The target was the Colicin D immunity protein domain-containing protein from Hymenobacter, possibly a single domain of it.

Target sequence: MMEDASWTTRVVAAIKDVADTSFQQRAWLGAGPEMSSFVETYCTLYDDNNFDGFLAQPAWEETGLNDAVRQEMVRLDQLFQAYQEPGSDAEILVDPKWQEVTQQAQQVLRTISAEATTAG

Starting minibinder sequence: DKEEKEKKIKKLKAEIKELRKELMELLAELKKQGKKELRALVFDIYKGRTRRLIFKGGRHHLSPKALIAYRLILKEIIAIAKEFLKED

Computed backbone of the complex, before any changes:
């Protein structure tokens, strides 16, 4: 079942939803088959998956992620927590400050992907 | 006292997670029935009512009061979605 996924897998999946602007356009605006919103995306990462607790783990090596990923996730956390949404989901999706958050989420995923291809 | 409050917060979060799942299933059912305009309305109400829950710069989690409000909002919106499913 989906709830059997590791904490790392769940956090990375939540970050993918922050990174995926095409999904946001479909799901947040109600155009696609999925239903999501800015609030849903935030709560999935922070409330459902305890992102700040994940980043504060004393034994980071147990996540299976290297230190570079941790630092990029900390930056993502800082940007997302500081983000002041302008009003509607439509307005968020065209906001340059939200694009900074999505771009940092994309960078996290690129670093994870690069680590997997070089580590073997 | 502190342990009791943490237990209540965990229960609230669990209830909210289940209510979010129920709402998403109801929205999917409205779409399946061809009620796209009613689905869009429920979705817009959900977004409008919940947008202030996270905001207050520097907060990492919803406060206990925000969680209680979120649960109430979800229950109200679920009731609306269920009424729309009954309409022809």
């Amino acid at each position: 079942m989906m709830e059997d996924a590791s904490w790392t897998t769940r956090v990375v999946a939540a970050i993918k939803d922050v990174a995926d602007t095409s999904f946001q356009q479909r799901a947040w605006l109600g155009a696609g088959p999925e239903m999501s919103s800015f609030v849903e995306t935030y709560c999935t990462l922070y409330d459902d998956n305890n992102f700040d607790g994940f980043l504060a783990q004393p034994a980071w090596e147990e996540t299976g992620l290297n230190d570079a990923v941790r630092q990029e996730m900390v930056r993502l956390d800082q940007l997302f927590q500081a983000y002041q949404e302008p009003g509607s989901d439509a307005e968020i999706l065209v906001d340059p400050k939200w694009q900074e958050v999505t771009q940092q989420a994309q960078q996290v995923l690129r670093t994870i992907s690069a680590e997997a291809t070089t580590a073997g | 006292d502190k342990e009791e409050k943490e237990k209540k917060i965990k229960k609230l979060k669990a209830e909210i997670k289940e209510l979010r799942k129920e709402l998403m299933e109801l929205l999917a059912e409205l779409k399946k029935q061809g009620k796209k305009e009613l689905r869009a309305l429920v979705f817009d109400i959900y977004k409008g009512r919940t947008r202030r829950l996270i905001f207050k710069g520097g907060r990492h989690h919803l406060s206990p009061k925000a969680l209680i409000a979120y649960r109430l909002i979800l229950k109200e919106i679920i009731a609306i979605a269920k009424e729309f499913l009954k309409e022809d």

Binding was never measured here; every structure and effect described came from a structure prediction model.

The first candidate was L62->R, which in silico should raise affinity for the target. In the binder's loop, L62 had rested against target D47, a greasy side chain beside a carboxylate. Arginine formed a salt bridge with that aspartate, a likely source of the gain, although binder R39 lost its hydrogen bonds to the backbone of target G30 and G32. This candidate became the parent sequence.

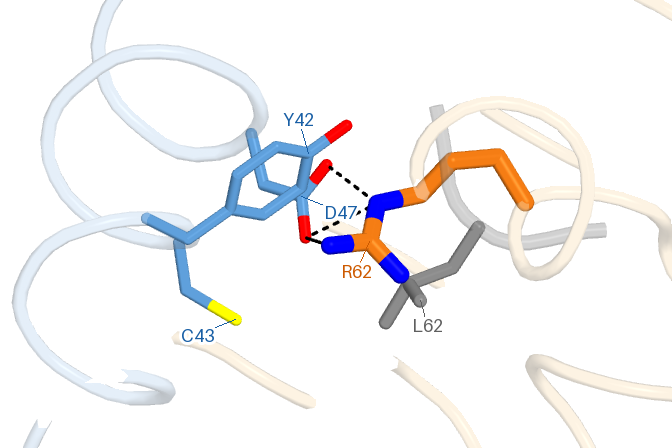
L62->R beside target Y42, C43 and D47, with the old side chain gray, the new one orange and target residues blue. Throughout, dashed lines are the polar contacts of just the one model drawn; some don't hold up in repeat predictions, and the text doesn't count them.

The model said A28->V weakened the interface. Neither residue at this position in the binder's first helix made a steady contact with the target, so the contacts did not explain the loss. A28 was retained.

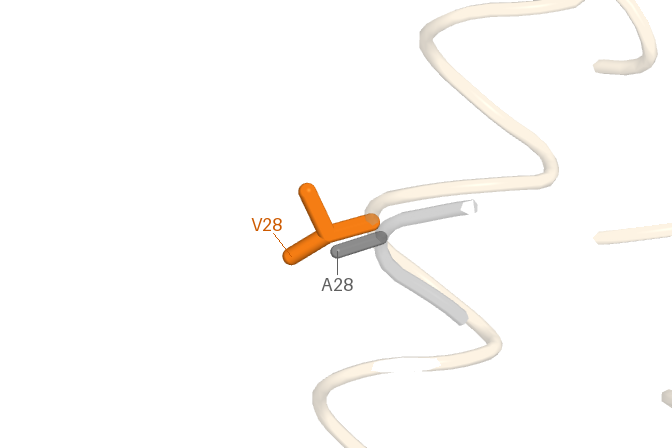
A28->V, with no target residue close enough to be drawn.

The Y46->F variant was predicted to bind much less strongly. Y46, in the binder's second helix, had lain against target E40 and hydrogen bonded to it. Phenylalanine keeps the ring but lacks the hydroxyl, and the model could no longer place the binder reliably. The hydroxyl therefore looked like an anchor, and the substitution was dropped.

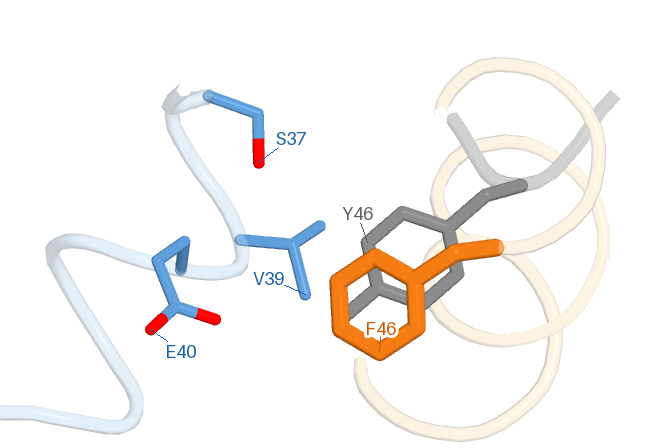
Y46->F with target S37, V39 and E40.

Versus the parent sequence, R59->N was predicted to bind about equally well. In this parent, the binder's loop residue R59 only leaned on target Q81, and the shorter asparagine just grazed it. The arginine apparently had little to lose in this arrangement. With no gain, R59 stayed.

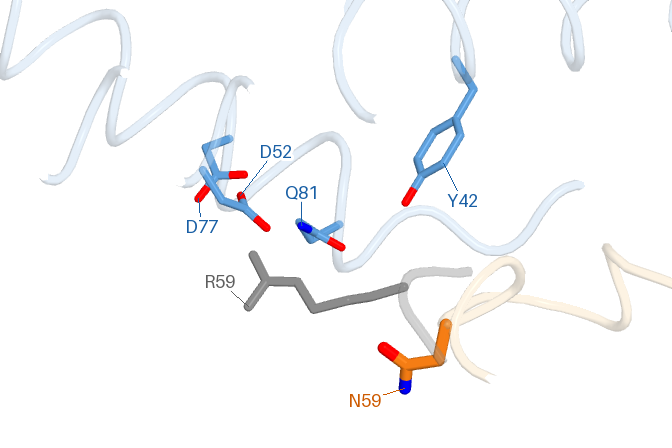
R59->N with target Y42, D52, D77 and Q81.

With R62->F, computed binding fell sharply. The substitution removed the charge that paired the binder's loop with target D47, and no dependable binding mode emerged. Since both leucine and phenylalanine fared worse than arginine, the site seemed to call for a positive charge more than for hydrophobic bulk. R62 was kept.

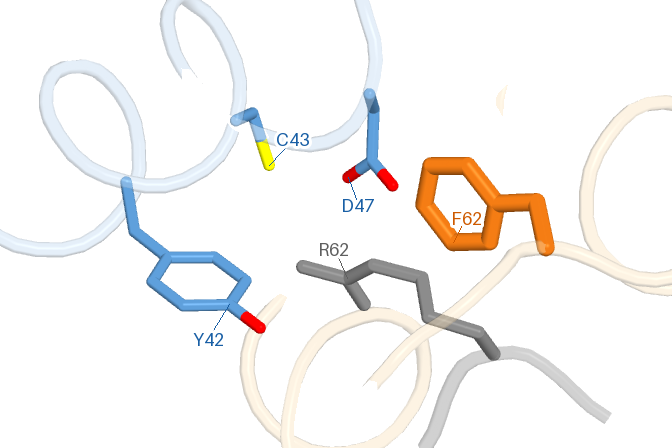
R62->F with target Y42, C43 and D47.

In silico, K47->N should lower affinity. From the binder's second helix, K47 had reached across target S37 to hydrogen bond with the W28 backbone and form a salt bridge with D89. Asparagine, short and neutral, managed only a hydrogen bond to S37, and binder R39 and R51 also lost contacts. Lysine's reach and charge probably both mattered, and it remained.

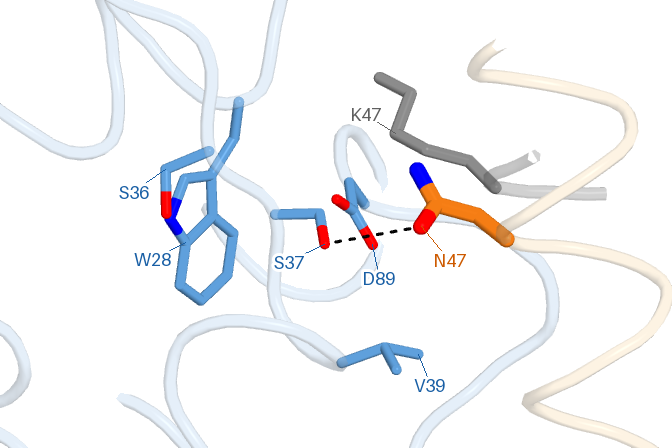
K47->N with target W28, S36, S37, V39 and D89.

According to the model, F43->L + R51->A + I54->F greatly weakened the interface, leaving no trustworthy placement of the binder. All three positions lay on its second helix. F43 had covered target M35, S36 and S37, and I54 had sat against target F38, V39 and Y42. R51 had formed a salt bridge with target E85 and a hydrogen bond to the G87 backbone. Lost polar contacts or crowding by the new ring could have been responsible, but the effects could not be separated. None was adopted.

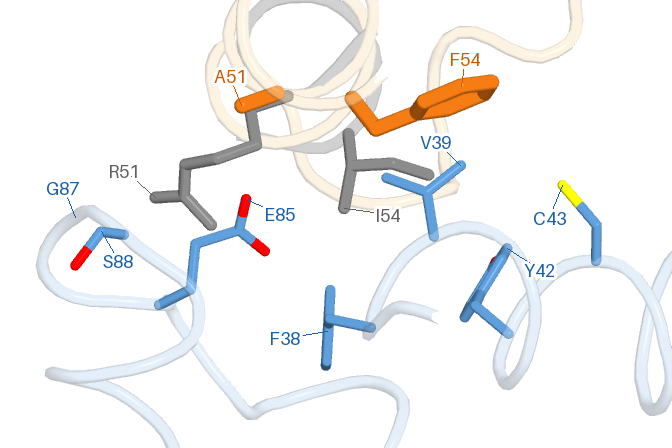
R51->A and I54->F, with the variant laid onto the earlier design's pose, near target F38, V39, Y42, C43, E85, G87 and S88.

The H60->K variant was expected to bind more strongly. In the parent sequence, H60 in the binder's loop had no steady partner, whereas the longer, more flexible lysine settled against target Q81. Its positive charge may also have suited this acidic neighborhood, though no salt bridge appeared. Binder F55 and Y70 lost contact with target E85 and C43, respectively. The candidate became the new parent sequence.

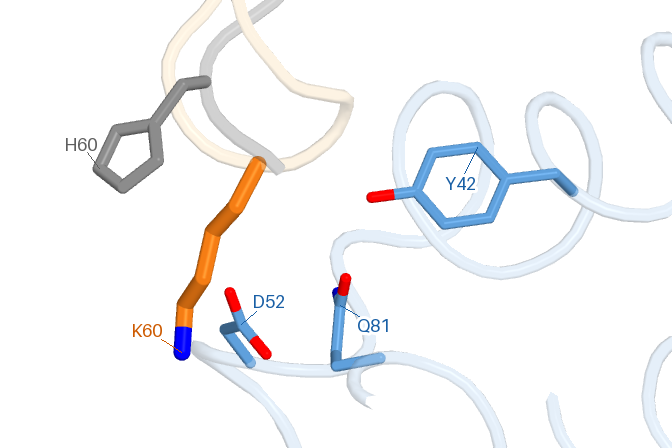
H60->K with target Y42, D52 and Q81.

Against this updated parent, Y46->F was predicted to bind worse. The complex could be modelled this time, but the hydrogen bond to target E40 was gone and the phenylalanine only brushed target S37 and E40. A bare ring seemed a poor partner for the glutamate, and Y46 stayed.

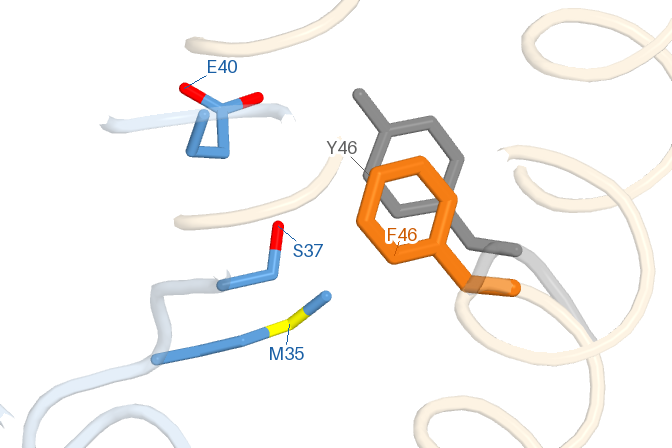
Y46->F with target M35, S37 and E40.

For R59->Q, modelled binding went down. Binder R59 was by now far more engaged than when asparagine had been tried. It lay against target F38 and Y42, hydrogen bonded through its own backbone to Y42, bonded to the backbone of F80 and Y83, and formed a salt bridge with E85. Glutamine held none of these steadily. The earlier tolerance probably reflected a loop in which the arginine was underused. R59 was retained.

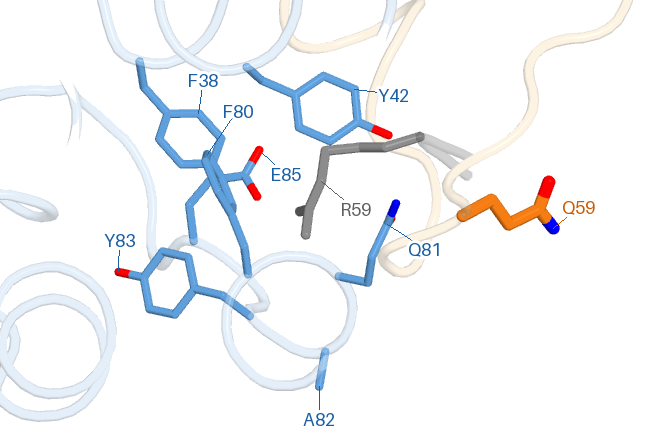
R59->Q with target F38, Y42, F80, Q81, A82, Y83 and E85.

In silico, R71->K should leave affinity about the same. This position in the binder's third helix had no lasting target contact with either residue, and the exchange preserved the charge. It was not carried forward.

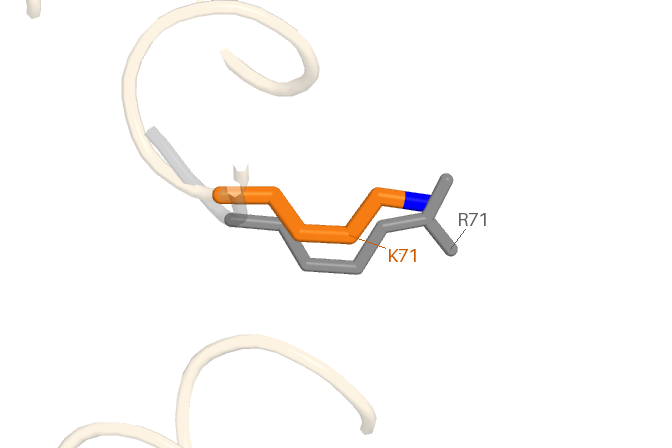
R71->K, with no target residue near enough to be drawn.

The model indicated that F43->L + R51->K + P64->V severely weakened the interface. Binder L43 kept target M35 but lost S36. R51 had lain along target G87 and S88 and formed a salt bridge with D89, while lysine instead touched E85 and hydrogen bonded to the G87 backbone. Position 64, in the binder's third helix, met the target with neither side chain, though replacing proline could alter the local backbone. Losing the bridge to D89 was a plausible cause, but it was not isolated. The parent sequence stood.

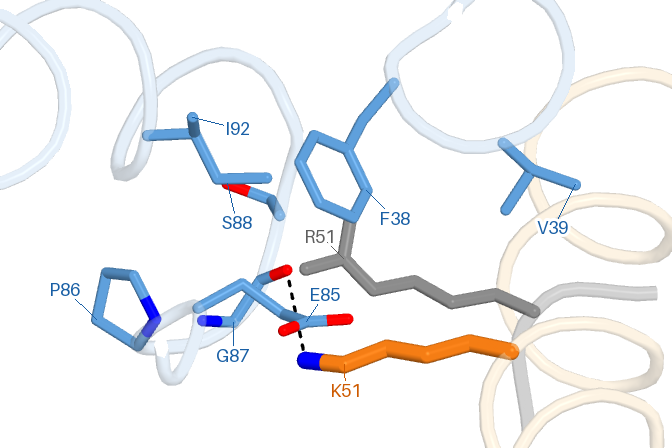
R51->K with target F38, V39, E85, P86, G87, S88 and I92.

The L27->H + R39->K + K47->I variant was predicted to bind less strongly. In the binder's first helix, H27 still touched target M35, as leucine had. In the second, K39 traded arginine's contact with target M35 and hydrogen bond to the P33 backbone for a bond to the G32 backbone. Binder I47 kept target S37 but could bond to neither W28 nor D89. That loss echoed K47->N, although the other substitutions may have contributed. All three were discarded.

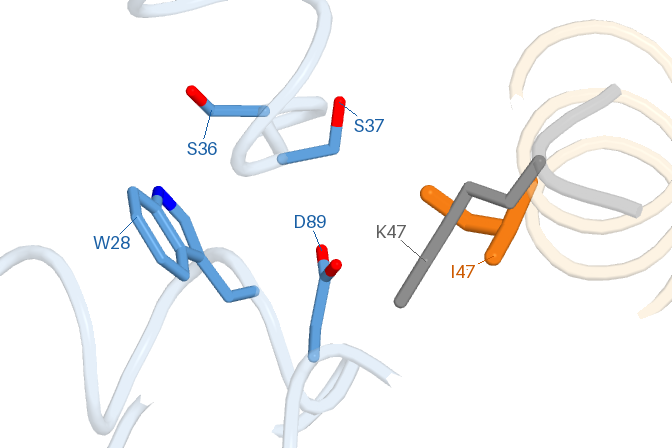
K47->I with target W28, S36, S37 and D89.

Relative to the parent sequence, M24->F + R39->A was computed to bind better. In the binder's first helix, M24 had touched only target E40, while the broader phenylalanine spanned both E40 and M35. Binder A39 gave up the hydrogen bond to the target P33 backbone and scarcely reached M35, but binder K31 picked up both partners. Better coverage of the methionine and this handover may together have produced the gain. Both substitutions entered the parent sequence.

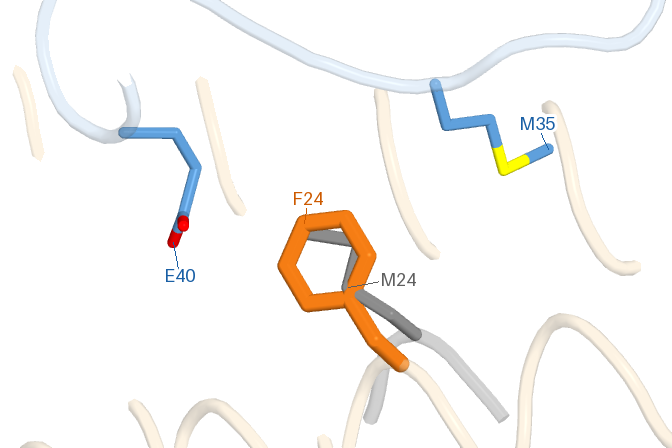
M24->F with target M35 and E40.

With R59->V, predicted binding declined. Binder R59 had rested on target F38 and Y42, hydrogen bonded to the backbone of F80, Q81 and Y83, and paired with E85. Valine, short and nonpolar, made no steady contact. As with glutamine, the result suggested that this loop arrangement relied on arginine's length and guanidinium group, so R59 stayed.

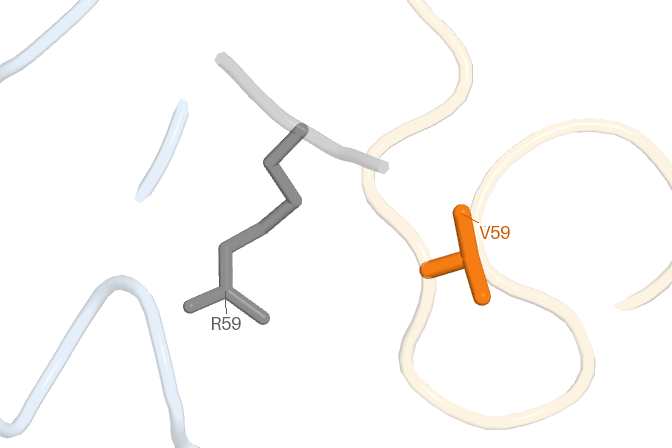
R59->V, with the old binder laid onto the new pose and no target residue close enough to be drawn.

In silico, K11->E + A28->V + L38->Q should raise affinity. Binder positions 11 and 38, in the first and second helices, had no steady target contact before or after, and V28 only skimmed target P33 and M35. Binder F24 gained target S36 and binder F43 gained target W28. Binder K31 moved its hydrogen bond from the target P33 backbone to that of G32, while binder R59 lost target F38. The benefit may have been indirect, and no single substitution could be credited, especially as A28->V alone had been unfavorable in an earlier parent. All three were carried forward.

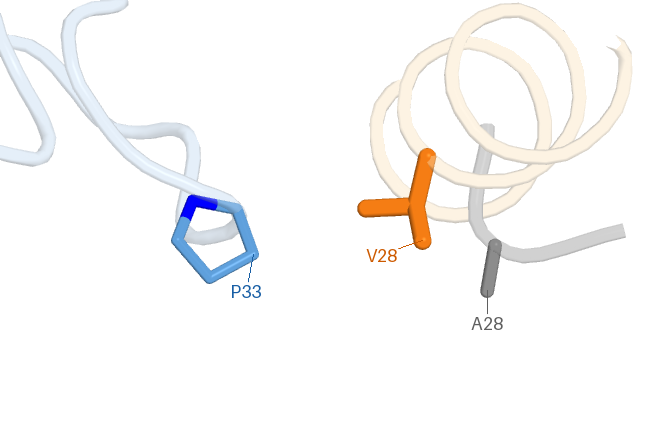
A28->V with target P33.

In this background, the model said Y46->F weakened the interface greatly. The tyrosine had both touched and hydrogen bonded to target E40, whereas phenylalanine had no steady contact at all. Binder F43 also lost target W28, and new contacts from binder R51 to target V39 and binder K60 to target D77 did not compensate. Removing the hydroxyl had been unfavorable in every parent tested, and Y46 was kept.

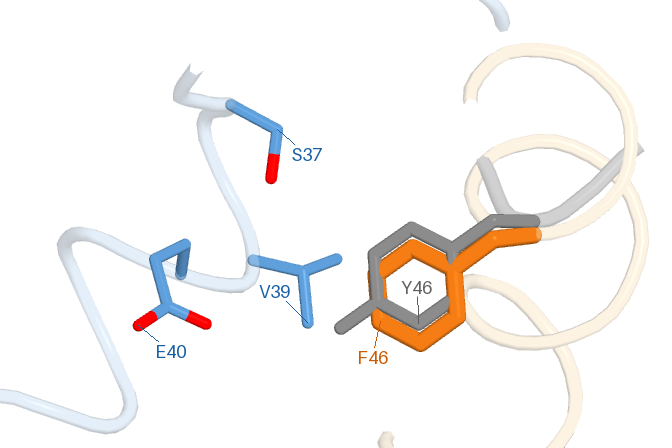
Y46->F with target S37, V39 and E40.

The F43->L variant was expected to bind about as strongly as the parent sequence. Leucine held target M35 but lost W28 and S36, and binder K47 lost target S37. Meanwhile, binder K60 formed salt bridges with target D52 and D77, perhaps offsetting those losses. This suggested that F43->L alone had not caused the large drops in the earlier combinations, though their parents differed. F43 was retained.

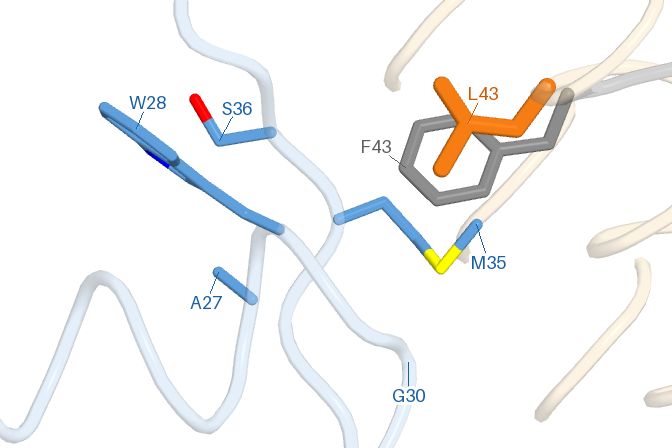
F43->L with target A27, W28, G30, M35 and S36.

The best design was therefore the parent sequence carrying K11->E + M24->F + A28->V + L38->Q + R39->A + H60->K + L62->R. It was predicted to bind far better than the starting design, with a confidently modelled interface.

Final sequence: DKEEKEKKIKELKAEIKELRKELFELLVELKKQGKKEQAALVFDIYKGRTRRLIFKGGRKHRSPKALIAYRLILKEIIAIAKEFLKED

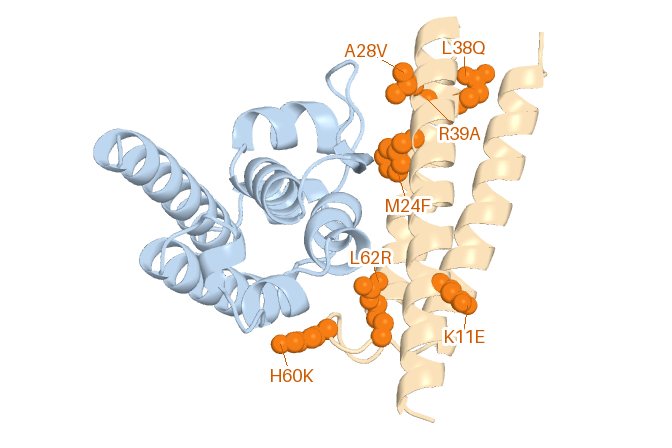
The whole final complex, with the target pale blue, the binder pale orange and side chains that differ from the start as orange spheres.

Overall, the predictions favored long, positively charged binder side chains facing the target's acidic residues. These were R62 against target D47, K47 reaching target D89 and the W28 backbone, and R59 reaching target E85 and the backbone around F80 to Y83. Lysine was preferred to histidine at binder position 60, beside target Q81. Binder R51 also paired with target D89, but was only changed in combinations. Binder K13 and R20 added salt bridges to target D47 and to E40 and D48, respectively, and were not varied. At binder position 46, the predictions consistently favored tyrosine, with its hydroxyl bonded to target E40.

Hydrophobic contact centered on target M35, covered by binder F24, L27 and F43, and on target F38, V39 and Y42, covered by binder F55. Leucine was tolerated at binder position 43, and alanine at 39 was accepted alongside F24. The predictions argued against removing the Y46 hydroxyl, placing hydrophobic residues at 62, or using shorter, uncharged side chains at 47 or, once the loop was fully engaged, at 59.